Researcher: The target is antibiotic biosynthesis monooxygenase.
Target sequence, possibly one domain of the protein: MGFVIVYRWEIRPGKESQFRQSWEALSQQYCQLYGAEAARLHRGEEQVWMAWTAWPSREQYFLAMERGVPDPEIVEAMDAAVSRRLEPEFLVLEATVE
Starting nanobody, numbered sequentially from its first residue: DVQLVESGGGSVQAGGSLRLSCAASGKISSAYVMGWFRQAPGKEREGVAAGLRFNGFKYYADSVKGRFTVSLDNAENTVYLQMNSLKPEDTALYYCAAGYSTGIPVSSLEAYKYWGQGTQVTVSS

Predicted structure:
């Protein structure tokens, strides 16, 4: 979990379940097929949804992304639920407290 | 049924900047990658930069990393290439491309179904 990407979205009213289900399916594929370690989805207090996604390294993330999307239909369903996508943030693990 | 139209090419001196634009005239799936390729005389067409529409991931060839920036305007179905610190070796015909890249590297020509006609970029010493 040394490399983390944070994604943020504004979700179209009434499309929250479609977004969550599509996001879960896509994230499962990244974990099972492309080496992602974990993914977590949160609904923010200001109605901006946020996902924390973890990879072993920046290199593993880039290799996965360079191969495009694992399932275009899931991506299309997820995007149809989104009104606005914010720029992702890239984070490197600095410290852990368990 | 998608047409891609590039614009913004031209001539500049080394160290200069140019911004290329590519507008799609048809509907582009949110699962598509959009990107830029270039071909210099006597060389093979090579990937320059690309972006995944759905999550904003951006790919850059090593030769342009830090100097070029790709950006996507999904609402306008437009991809841009900001080219800074241009060098004579950046001289080439630049092509816009769009398509799926499921399992195929975004730097590969095979990832792309639709292609523009190209716009010339010339960088003089």
């Amino acid at each position: 979990m040394g490399f983390v990407i944070v994604y943020r979205w504004e979700i179209r009213p009434g499309k929250e379940s479609q977004f969550r289900q599509s996001w879960e399916a896509l994230s499962q594929q990244y974990c099972q097929l492309y080496g992602a370690e974990a993914a977590r989805l949160h609904r923010g207090e200001e109605q901006v949804w946020m996902a924390w996604t973890a990879w072993p390294s920046r290199e593993q993330y880039f290799l996965a992304m360079e191969r495009g999307v694992p399932d275009p239909e899931i991506v299309e369903a997820m995007d149809a639920a989104v009104s606005r996508r914010l720029e992702p943030e890239f984070l490197v693990l600095e410290a852990t407290v368990e | 049924d998608v047409q891609l139209v590039e614009s913004g090419g031209g001539s500049v001196q080394a160290g200069g900047s140019l911004r290329l634009s590519c507008a799609a005239s048809g509907k582009i799936s949110s699962a598509y990658v959009m990107g830029w390729f270039r071909q210099a005389p006597g060389k093979e067409r090579e990937g320059v930069a690309a972006g995944l529409r759905f999550n904003g991931f951006k790919y850059y060839a090593d030769s342009v990393k830090g100097r070029f920036t790709v950006s996507l305007d999904n609402a306008e179905n437009t991809v841009y290439l900001q080219m800074n610190s241009l060098k004579p070796e950046d001289t080439a015909l630049y092509y816009c491309a769009a398509g799926y890249s499921t399992g195929i590297p975004v730097s590969s020509l095979e990832a792309y179904k639709y292609w523009g006609q190209g716009t010339q970029v010339t960088v003089s010493s």
No one has measured binding here; the structures and the effects of each mutation are all outputs of a structure prediction model.
How would Val106Trp together with Lys113Glu change the nanobody's engagement with the target?

Modeller: The pair is predicted to weaken engagement. Val106, in CDR3, pairs backbone to backbone with the target's Glu66 and rests against it. Trp106 still lies on Glu66, but its backbone now pairs with the target's Met65, and the whole binder settles in a different pose. Glu113, where Lys113 has no steady contact, now lies against the target's Arg85. Those are opposite charges, so the new contact looks reasonable in itself. The bulk of Trp may help cause the shift, though the two mutations are not separated. The starting design remains the reference.

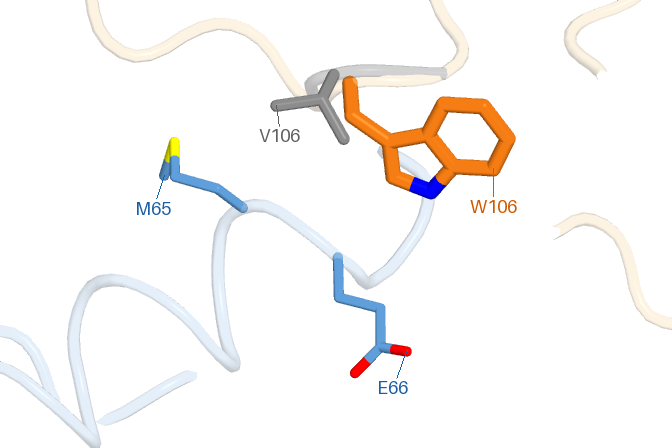
Close-up of Val106Trp, the old binder laid onto the new pose, with the old side chain in gray, the new one in orange and the target's Met65 and Glu66 in blue. Each close-up shows one of several predicted models, with close polar atoms joined by dashes; only those that persist from model to model count as bonds in the text.

Researcher: I would like to know how the Ser30His, Ser101Trp variant compares with the reference in its affinity for the target.

Modeller: It is predicted to fall far short of the reference. Ser30, in CDR1, sits against the target's Asp79, and Ser101, in CDR3, lightly grazes the target's Arg67, Gly68 and Val69. For the variant, the model does not settle on a reliable placement, so no new contacts can be read. One plausible reason is size: Trp is far larger than Ser and may not fit where Ser101 passes so close to the target. His30 could contribute too. The reference is unchanged.

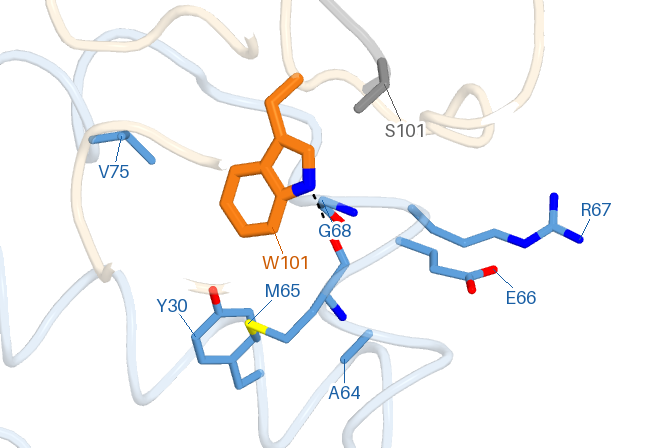
Close-up of Ser101Trp, with the target's Tyr30, Ala64, Met65, Glu66, Arg67, Gly68 and Val75.

Researcher: For the variant with Ser29Asp, Leu52Gly, Tyr100Trp and Gly103Leu, what is the direction of any change in binding?

Modeller: Downward: predicted binding deteriorates greatly. In the reference, Ser29 in CDR1 hydrogen-bonds to the target's Glu76, Leu52 in CDR2 skims Met65 and Gly68, Tyr100 in CDR3 lies on Pro72, and the backbone of Gly103 pairs with that of the target's Arg67. None of these can be traced in the variant, whose placement is unreliable. Asp29 would put a negative charge beside the acidic Glu76, which probably hurts, but four mutations came together and the share of each is unknown. The reference stays.

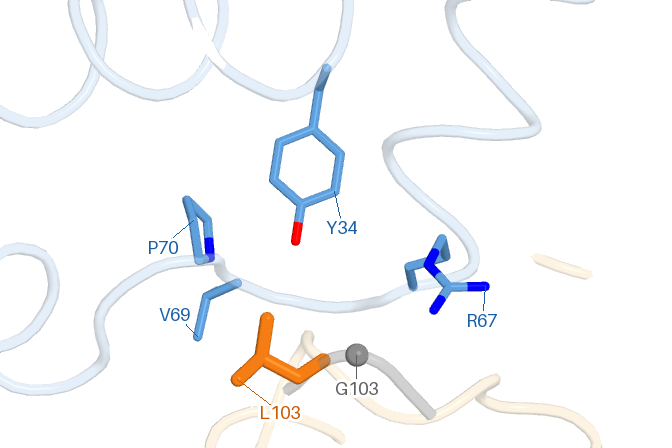
Close-up of Gly103Leu, the variant laid onto the earlier design's pose, with the target's Tyr34, Arg67, Val69 and Pro70.

Researcher: What consequence do Arg53Asp and Ile104Asp have for the binding of the nanobody to the target?

Modeller: Binding becomes much weaker in the prediction. Arg53, in CDR2, only grazes the target's Arg85, and Ile104, in CDR3, grazes Glu66 and Arg67. Neither looks like a major contact, yet with both changed the model finds no dependable pose. Asp104 replaces a greasy side chain with a negative charge near the acidic Glu66, a likely source of repulsion. Asp53 should, on charge alone, suit Arg85, so the contacts do not explain any harm from that half of the pair. The reference is kept.

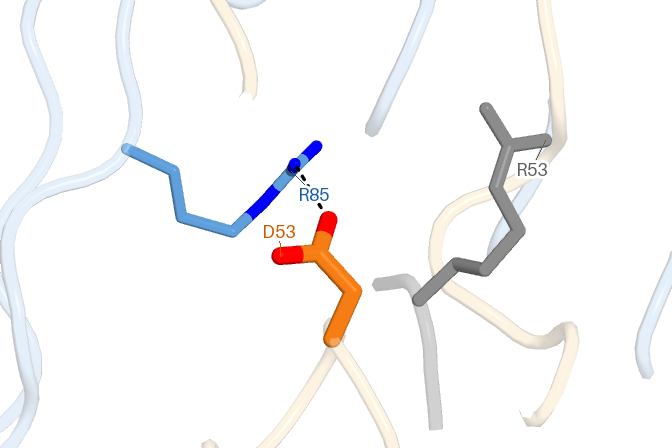
Close-up of Arg53Asp, with the target's Arg85.

Researcher: Is the Ala31Ser, Arg53Ser variant expected to keep, gain or lose binding to the target?

Modeller: It is likely to lose binding, by a plain margin in the model. This is not obvious from the contacts. Ala31, in CDR1, packs against the target's Pro72 and Val75; Ser31 does the same and adds a hydrogen bond to Glu76. The backbone of Ser53 hydrogen-bonds to the target's Arg85, which Arg53 only grazed, and the unchanged Ser30 picks up a hydrogen bond to Asp79. Every listed change is a gain, so the contacts leave the poorer result unexplained. The reference does not move.

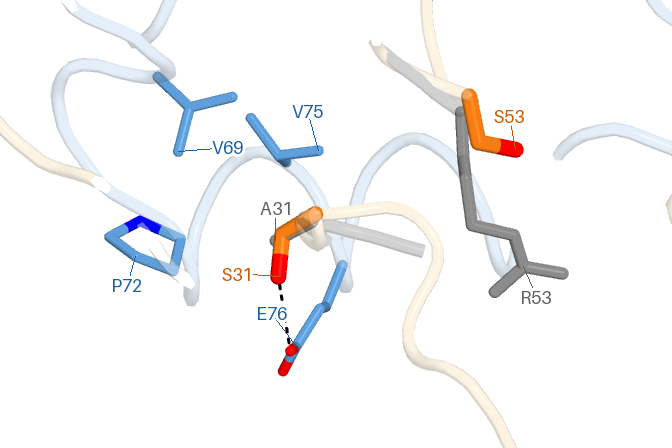
Close-up of Ala31Ser and Arg53Ser, with the target's Val69, Pro72, Val75 and Glu76.

Researcher: How would Ser30Asn and Gly103Trp change engagement with the target?

Modeller: They are predicted to weaken it severely. Ser30 rests on the target's Asp79, while Gly103 offers only backbone, paired with the backbone of the target's Arg67. The variant has no trustworthy pose. Asn30 is a modest, still polar change; Trp103 puts the largest side chain where there was none, and crowding at that close backbone contact is a reasonable suspicion. It remains an inference, since the mutations were made together. The reference carries on as before.

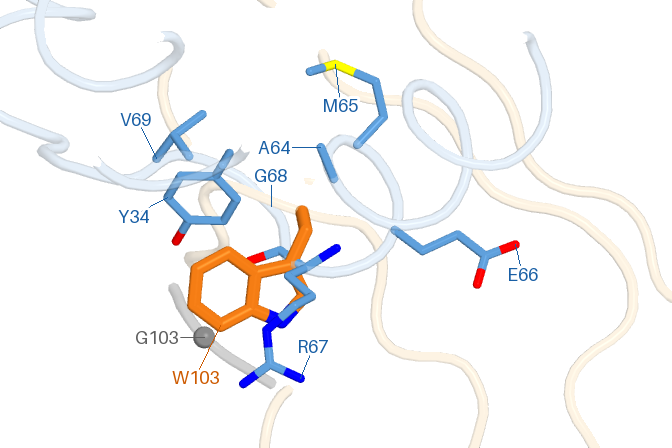
Close-up of Gly103Trp, the variant laid onto the earlier design's pose, with the target's Tyr34, Ala64, Met65, Glu66, Arg67, Gly68 and Val69.

Researcher: Next is the variant with Ser30Asp, Arg53Asp, Tyr100Phe and Thr102Pro. How does its affinity compare with the reference?

Modeller: It falls far short in the prediction, again without a reliable pose. Ser30 sits on the target's Asp79, Arg53 grazes Arg85, Tyr100 packs on Pro72, and the side chain of Thr102 hydrogen-bonds to the backbone of Val69. Pro102 has no side-chain group able to make that hydrogen bond, and Asp30 would face another acid at Asp79. Either could contribute, but the step cannot say which matters most. Nothing is carried forward.

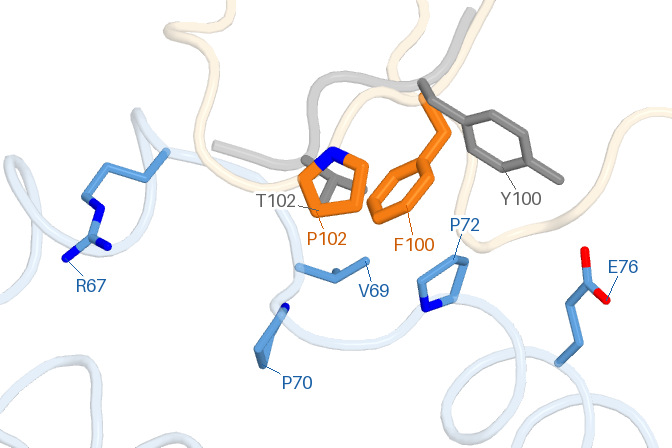
Close-up of Thr102Pro and Tyr100Phe, with the target's Arg67, Val69, Pro70, Pro72 and Glu76.

Researcher: For Ser30Pro with Gly103Asn, which way does binding move?

Modeller: Downward, and by a large margin in the model. Here the pose can be read, and it looks deceptively good. Pro30 keeps the contact with the target's Asp79 and also touches Glu76. Asn103 keeps the backbone pairing with Arg67 and adds a hydrogen bond to that same residue. No listed contact is lost, so the contacts do not account for the drop. It is a useful warning that added contacts need not mean stronger predicted binding. The reference holds.

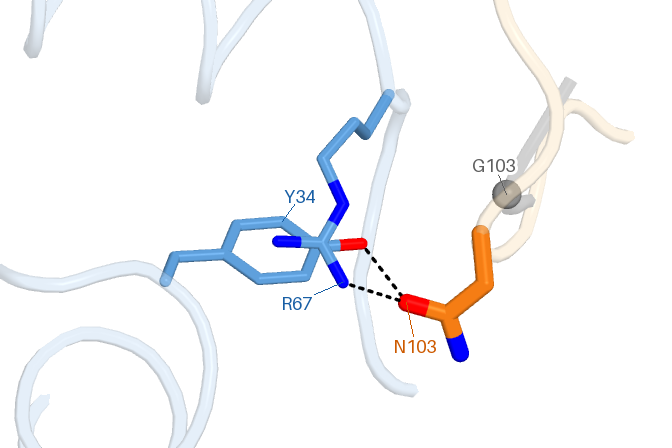
Close-up of Gly103Asn, with the target's Tyr34 and Arg67.

Researcher: What consequence do Gly56Asn, Tyr100Ser, Gly103Phe and Pro105His have for binding?

Modeller: Binding becomes much weaker in the prediction, and the pose is unreliable. Gly56, in CDR2, brushes the target's Arg85; Tyr100 packs on Pro72; Gly103 pairs with the Arg67 backbone; Pro105, in CDR3, brushes Glu66. Ser100 is too small to replace the broad aromatic surface of Tyr, and Phe103 adds bulk at a position that had no side chain. Both are plausible burdens, not isolated causes. The starting design is still the reference.

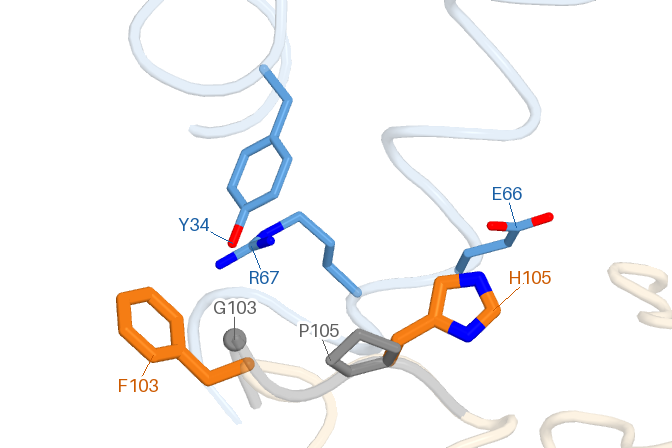
Close-up of Gly103Phe and Pro105His, the variant laid onto the earlier design's pose, with the target's Tyr34, Glu66 and Arg67.

Researcher: Is the Arg53Gly, Phe57Leu variant expected to keep, gain or lose binding?

Modeller: It is likely to lose a great deal of binding, according to the model. Phe57, in CDR2, covers a patch formed by the target's Tyr61, Phe62, Met65 and Glu66, whereas Arg53 merely grazes Arg85. No confident arrangement replaces these contacts. Leu is smaller than Phe and may cover less of that largely hydrophobic patch. Gly53 removes a whole side chain as well, so the blame cannot be assigned. The reference is retained.

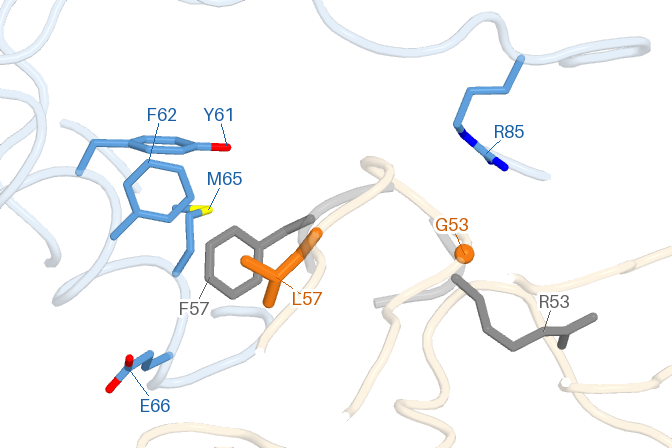
Close-up of Phe57Leu and Arg53Gly, with the target's Tyr61, Phe62, Met65, Glu66 and Arg85.

Researcher: How would Lys58Thr and Tyr100Arg change engagement?

Modeller: They are predicted to strengthen it, so Thr58 and Arg100 enter the reference. Lys58, in CDR2, gives up a salt bridge with the target's Glu87, and Thr58 makes no steady contact. Arg100 stays on Pro72, as Tyr100 did, and forms a salt bridge with Glu76. Ser29 and Ala31 now pack on Glu76, and the Ser101 side chain hydrogen-bonds to the Val69 backbone. In exchange, Thr102 loses its hydrogen bond to Val69 and Gly103 its pairing with Arg67. A positive charge beside Glu76 is the likeliest benefit, though Lys58Thr came with it.

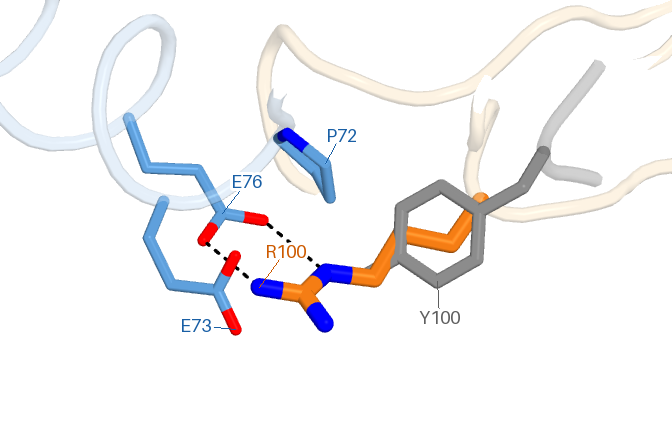
Close-up of Tyr100Arg, with the target's Pro72, Glu73 and Glu76.

Researcher: On that reference, how does the Phe57Met, Val106Trp variant compare in affinity?

Modeller: It is predicted to fall far short. Phe57 now packs on the target's Phe62, Met65 and Glu66, and Val106 keeps its backbone pairing with Glu66. The variant yields no dependable pose, so the fate of both contacts is unknown. Met is still hydrophobic, and the chemistry alone does not explain so large a loss. The reference keeps Phe57 and Val106.

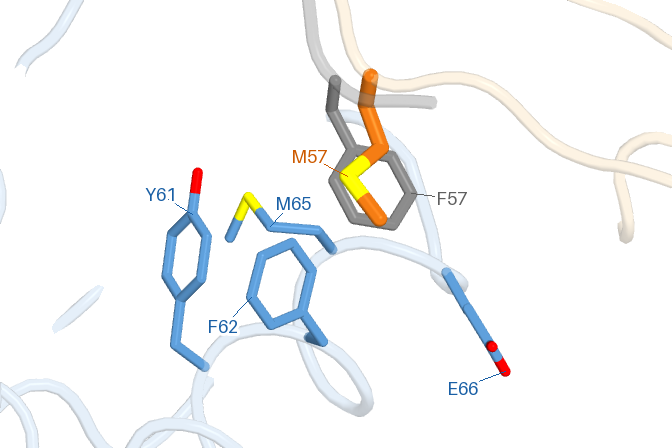
Close-up of Phe57Met, with the target's Tyr61, Phe62, Met65 and Glu66.

Researcher: For Ala31Ser, Leu52Phe, Asn55Ser and Ser107Tyr together, what is the direction of change?

Modeller: Upward: predicted binding improves, and all four join the reference. Ser31 keeps its packing on the target's Pro72, Val75 and Glu76 and adds a hydrogen bond to Glu76. Leu52 touched Val69; Phe52 instead spreads over Met65, Glu66, Arg67 and Gly68. Asn55, in CDR2, gives up a glancing contact, while Tyr107, in CDR3, gains a faint one with Glu66. Elsewhere, Phe54 trades Val69 for Asp79, Gly103 pairs with Arg67 instead of Val69, Pro105 reaches Arg67, and Thr102 leaves Pro72. The larger aromatic surface of Phe52 may help, but no single mutation can claim the gain.

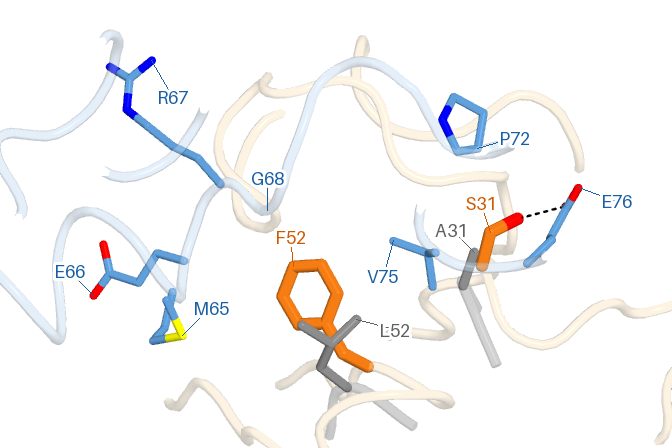
Close-up of Ala31Ser and Leu52Phe, with the target's Met65, Glu66, Arg67, Gly68, Pro72, Val75 and Glu76.

Researcher: What consequence do Thr102Ser and Tyr107Trp have for binding?

Modeller: Binding becomes much weaker in the model. Thr102 touches the target's Val69 and Pro70 lightly; Ser102 pairs with Val69 through its backbone. Trp107 grazes Glu66, much as Tyr107 did. Tyr59, in CDR2, gains packing and a side-chain hydrogen bond to the Met65 backbone. Against that, Phe57 leaves Phe62 and Glu66 for Pro88, and Arg100 loses a salt bridge with Glu73. Losing part of the hydrophobic contact at Phe57 may matter, but this mixed picture does not settle the size of the drop. The reference keeps Thr102 and Tyr107.

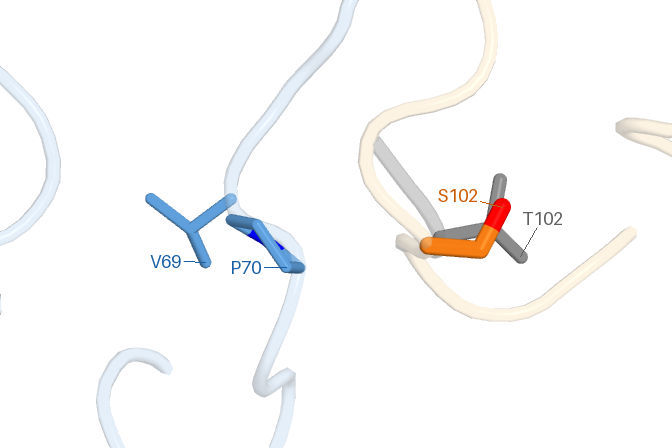
Close-up of Thr102Ser, with the target's Val69 and Pro70.

Researcher: Phe57Met and Val106Trp again, now on the reference carrying Ser31, Phe52, Ser55 and Tyr107: is this variant expected to keep, gain or lose binding?

Modeller: It is likely to gain binding, so Met57 and Trp106 are carried forward. Met57 packs on the target's Tyr61 and Phe62, giving up Met65 and Glu66. Trp106 keeps both the backbone pairing and the packing on Glu66. Phe54 returns to Leu26 and Val69, and the Tyr59 side chain hydrogen-bonds to the Phe62 backbone. The costs are contacts from Ser30 and Phe54 to Asp79 and the Arg100 salt bridge with Glu73. The same pair failed in the earlier background, so its predicted value depends on the surrounding residues, perhaps through a better fit among the larger side chains.

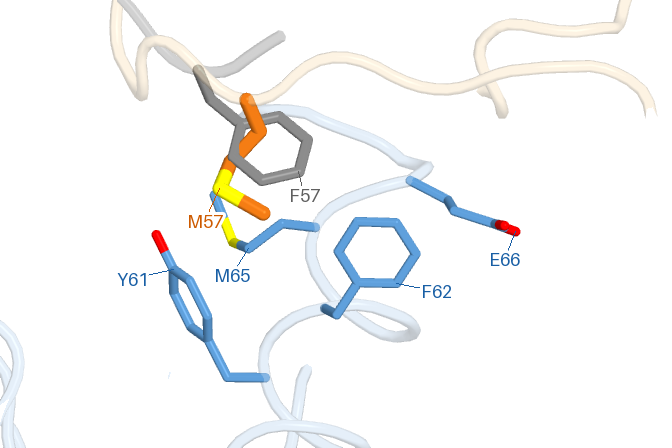
Close-up of Phe57Met, with the target's Tyr61, Phe62, Met65 and Glu66.

Researcher: How would Met57Phe, Arg100Lys, Trp106Ile and Leu109Pro change engagement?

Modeller: They are predicted to weaken it severely. Phe57 returns to Phe62, Met65 and Glu66. Lys100 keeps the salt bridge with Glu76 and the packing on Pro72, and Ile106 keeps its contacts with Glu66. Leu109, in CDR3, touches nothing steadily, nor does Pro109. Ser30 and Phe54 regain Asp79, but Phe52 loses Glu66 and Arg67, and Phe54 loses Val69. Pro109 may stiffen the loop unfavorably, though that is only a guess: the direct contacts explain little. The reference stands.

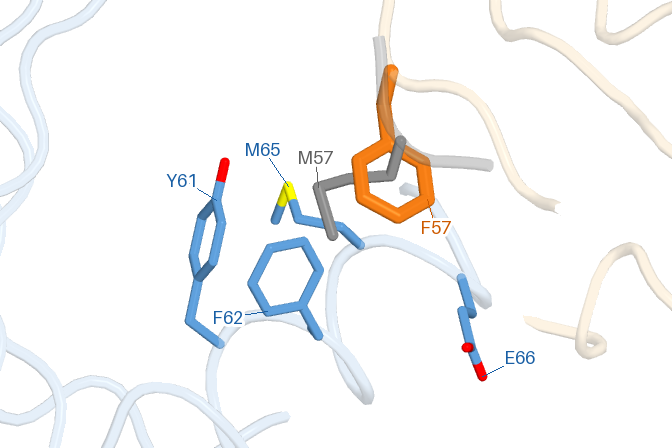
Close-up of Met57Phe, with the target's Tyr61, Phe62, Met65 and Glu66.

Researcher: Which design finishes as the best, and what does this target want from a binder?

Modeller: The best is the one carrying Ser31, Phe52, Ser55, Met57, Thr58, Arg100, Trp106 and Tyr107, predicted to bind far better than the start.
Final sequence: DVQLVESGGGSVQAGGSLRLSCAASGKISSSYVMGWFRQAPGKEREGVAAGFRFSGMTYYADSVKGRFTVSLDNAENTVYLQMNSLKPEDTALYYCAAGRSTGIPWYSLEAYKYWGQGTQVTVSS

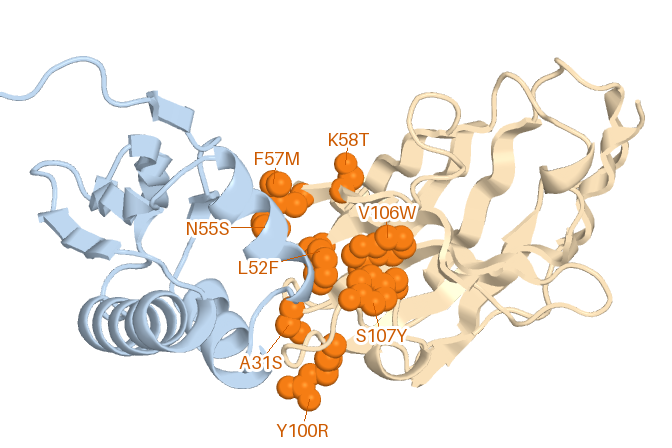
The whole final complex, with the target in pale blue, the nanobody in pale orange and the side chains that differ from the start as orange spheres.

Researcher: Which lessons carry over?

Modeller: The predictions favor a hydrophobic CDR2. Phe54 reaches Leu26, Val69, Val75 and Met78, and position 57 needs a sizeable hydrophobic residue over Tyr61 and Phe62: Phe or Met, depending on background. Phe52 suits the Glu66 to Gly68 stretch. Tyr59 adds packing and hydrogen bonds there.

Around Glu76 they favor small polar residues at 29 and 31 and a positive charge at 100, where Arg also lies on Pro72. In CDR3, Ser101 and Gly103 hold the backbone of Arg67 and Val69, and Trp106 pairs with Glu66.

They disfavor acids at 29, 30 and 104, near the target's own acids, and any side chain at 103; every such variant fell, though always in company. Replacing Arg53, Ser30 or Thr102 also always accompanied a loss, for reasons the contacts leave unclear. Above all, test combinations in the current background: Met57 with Trp106 went from a large predicted loss to a gain once the neighbors changed.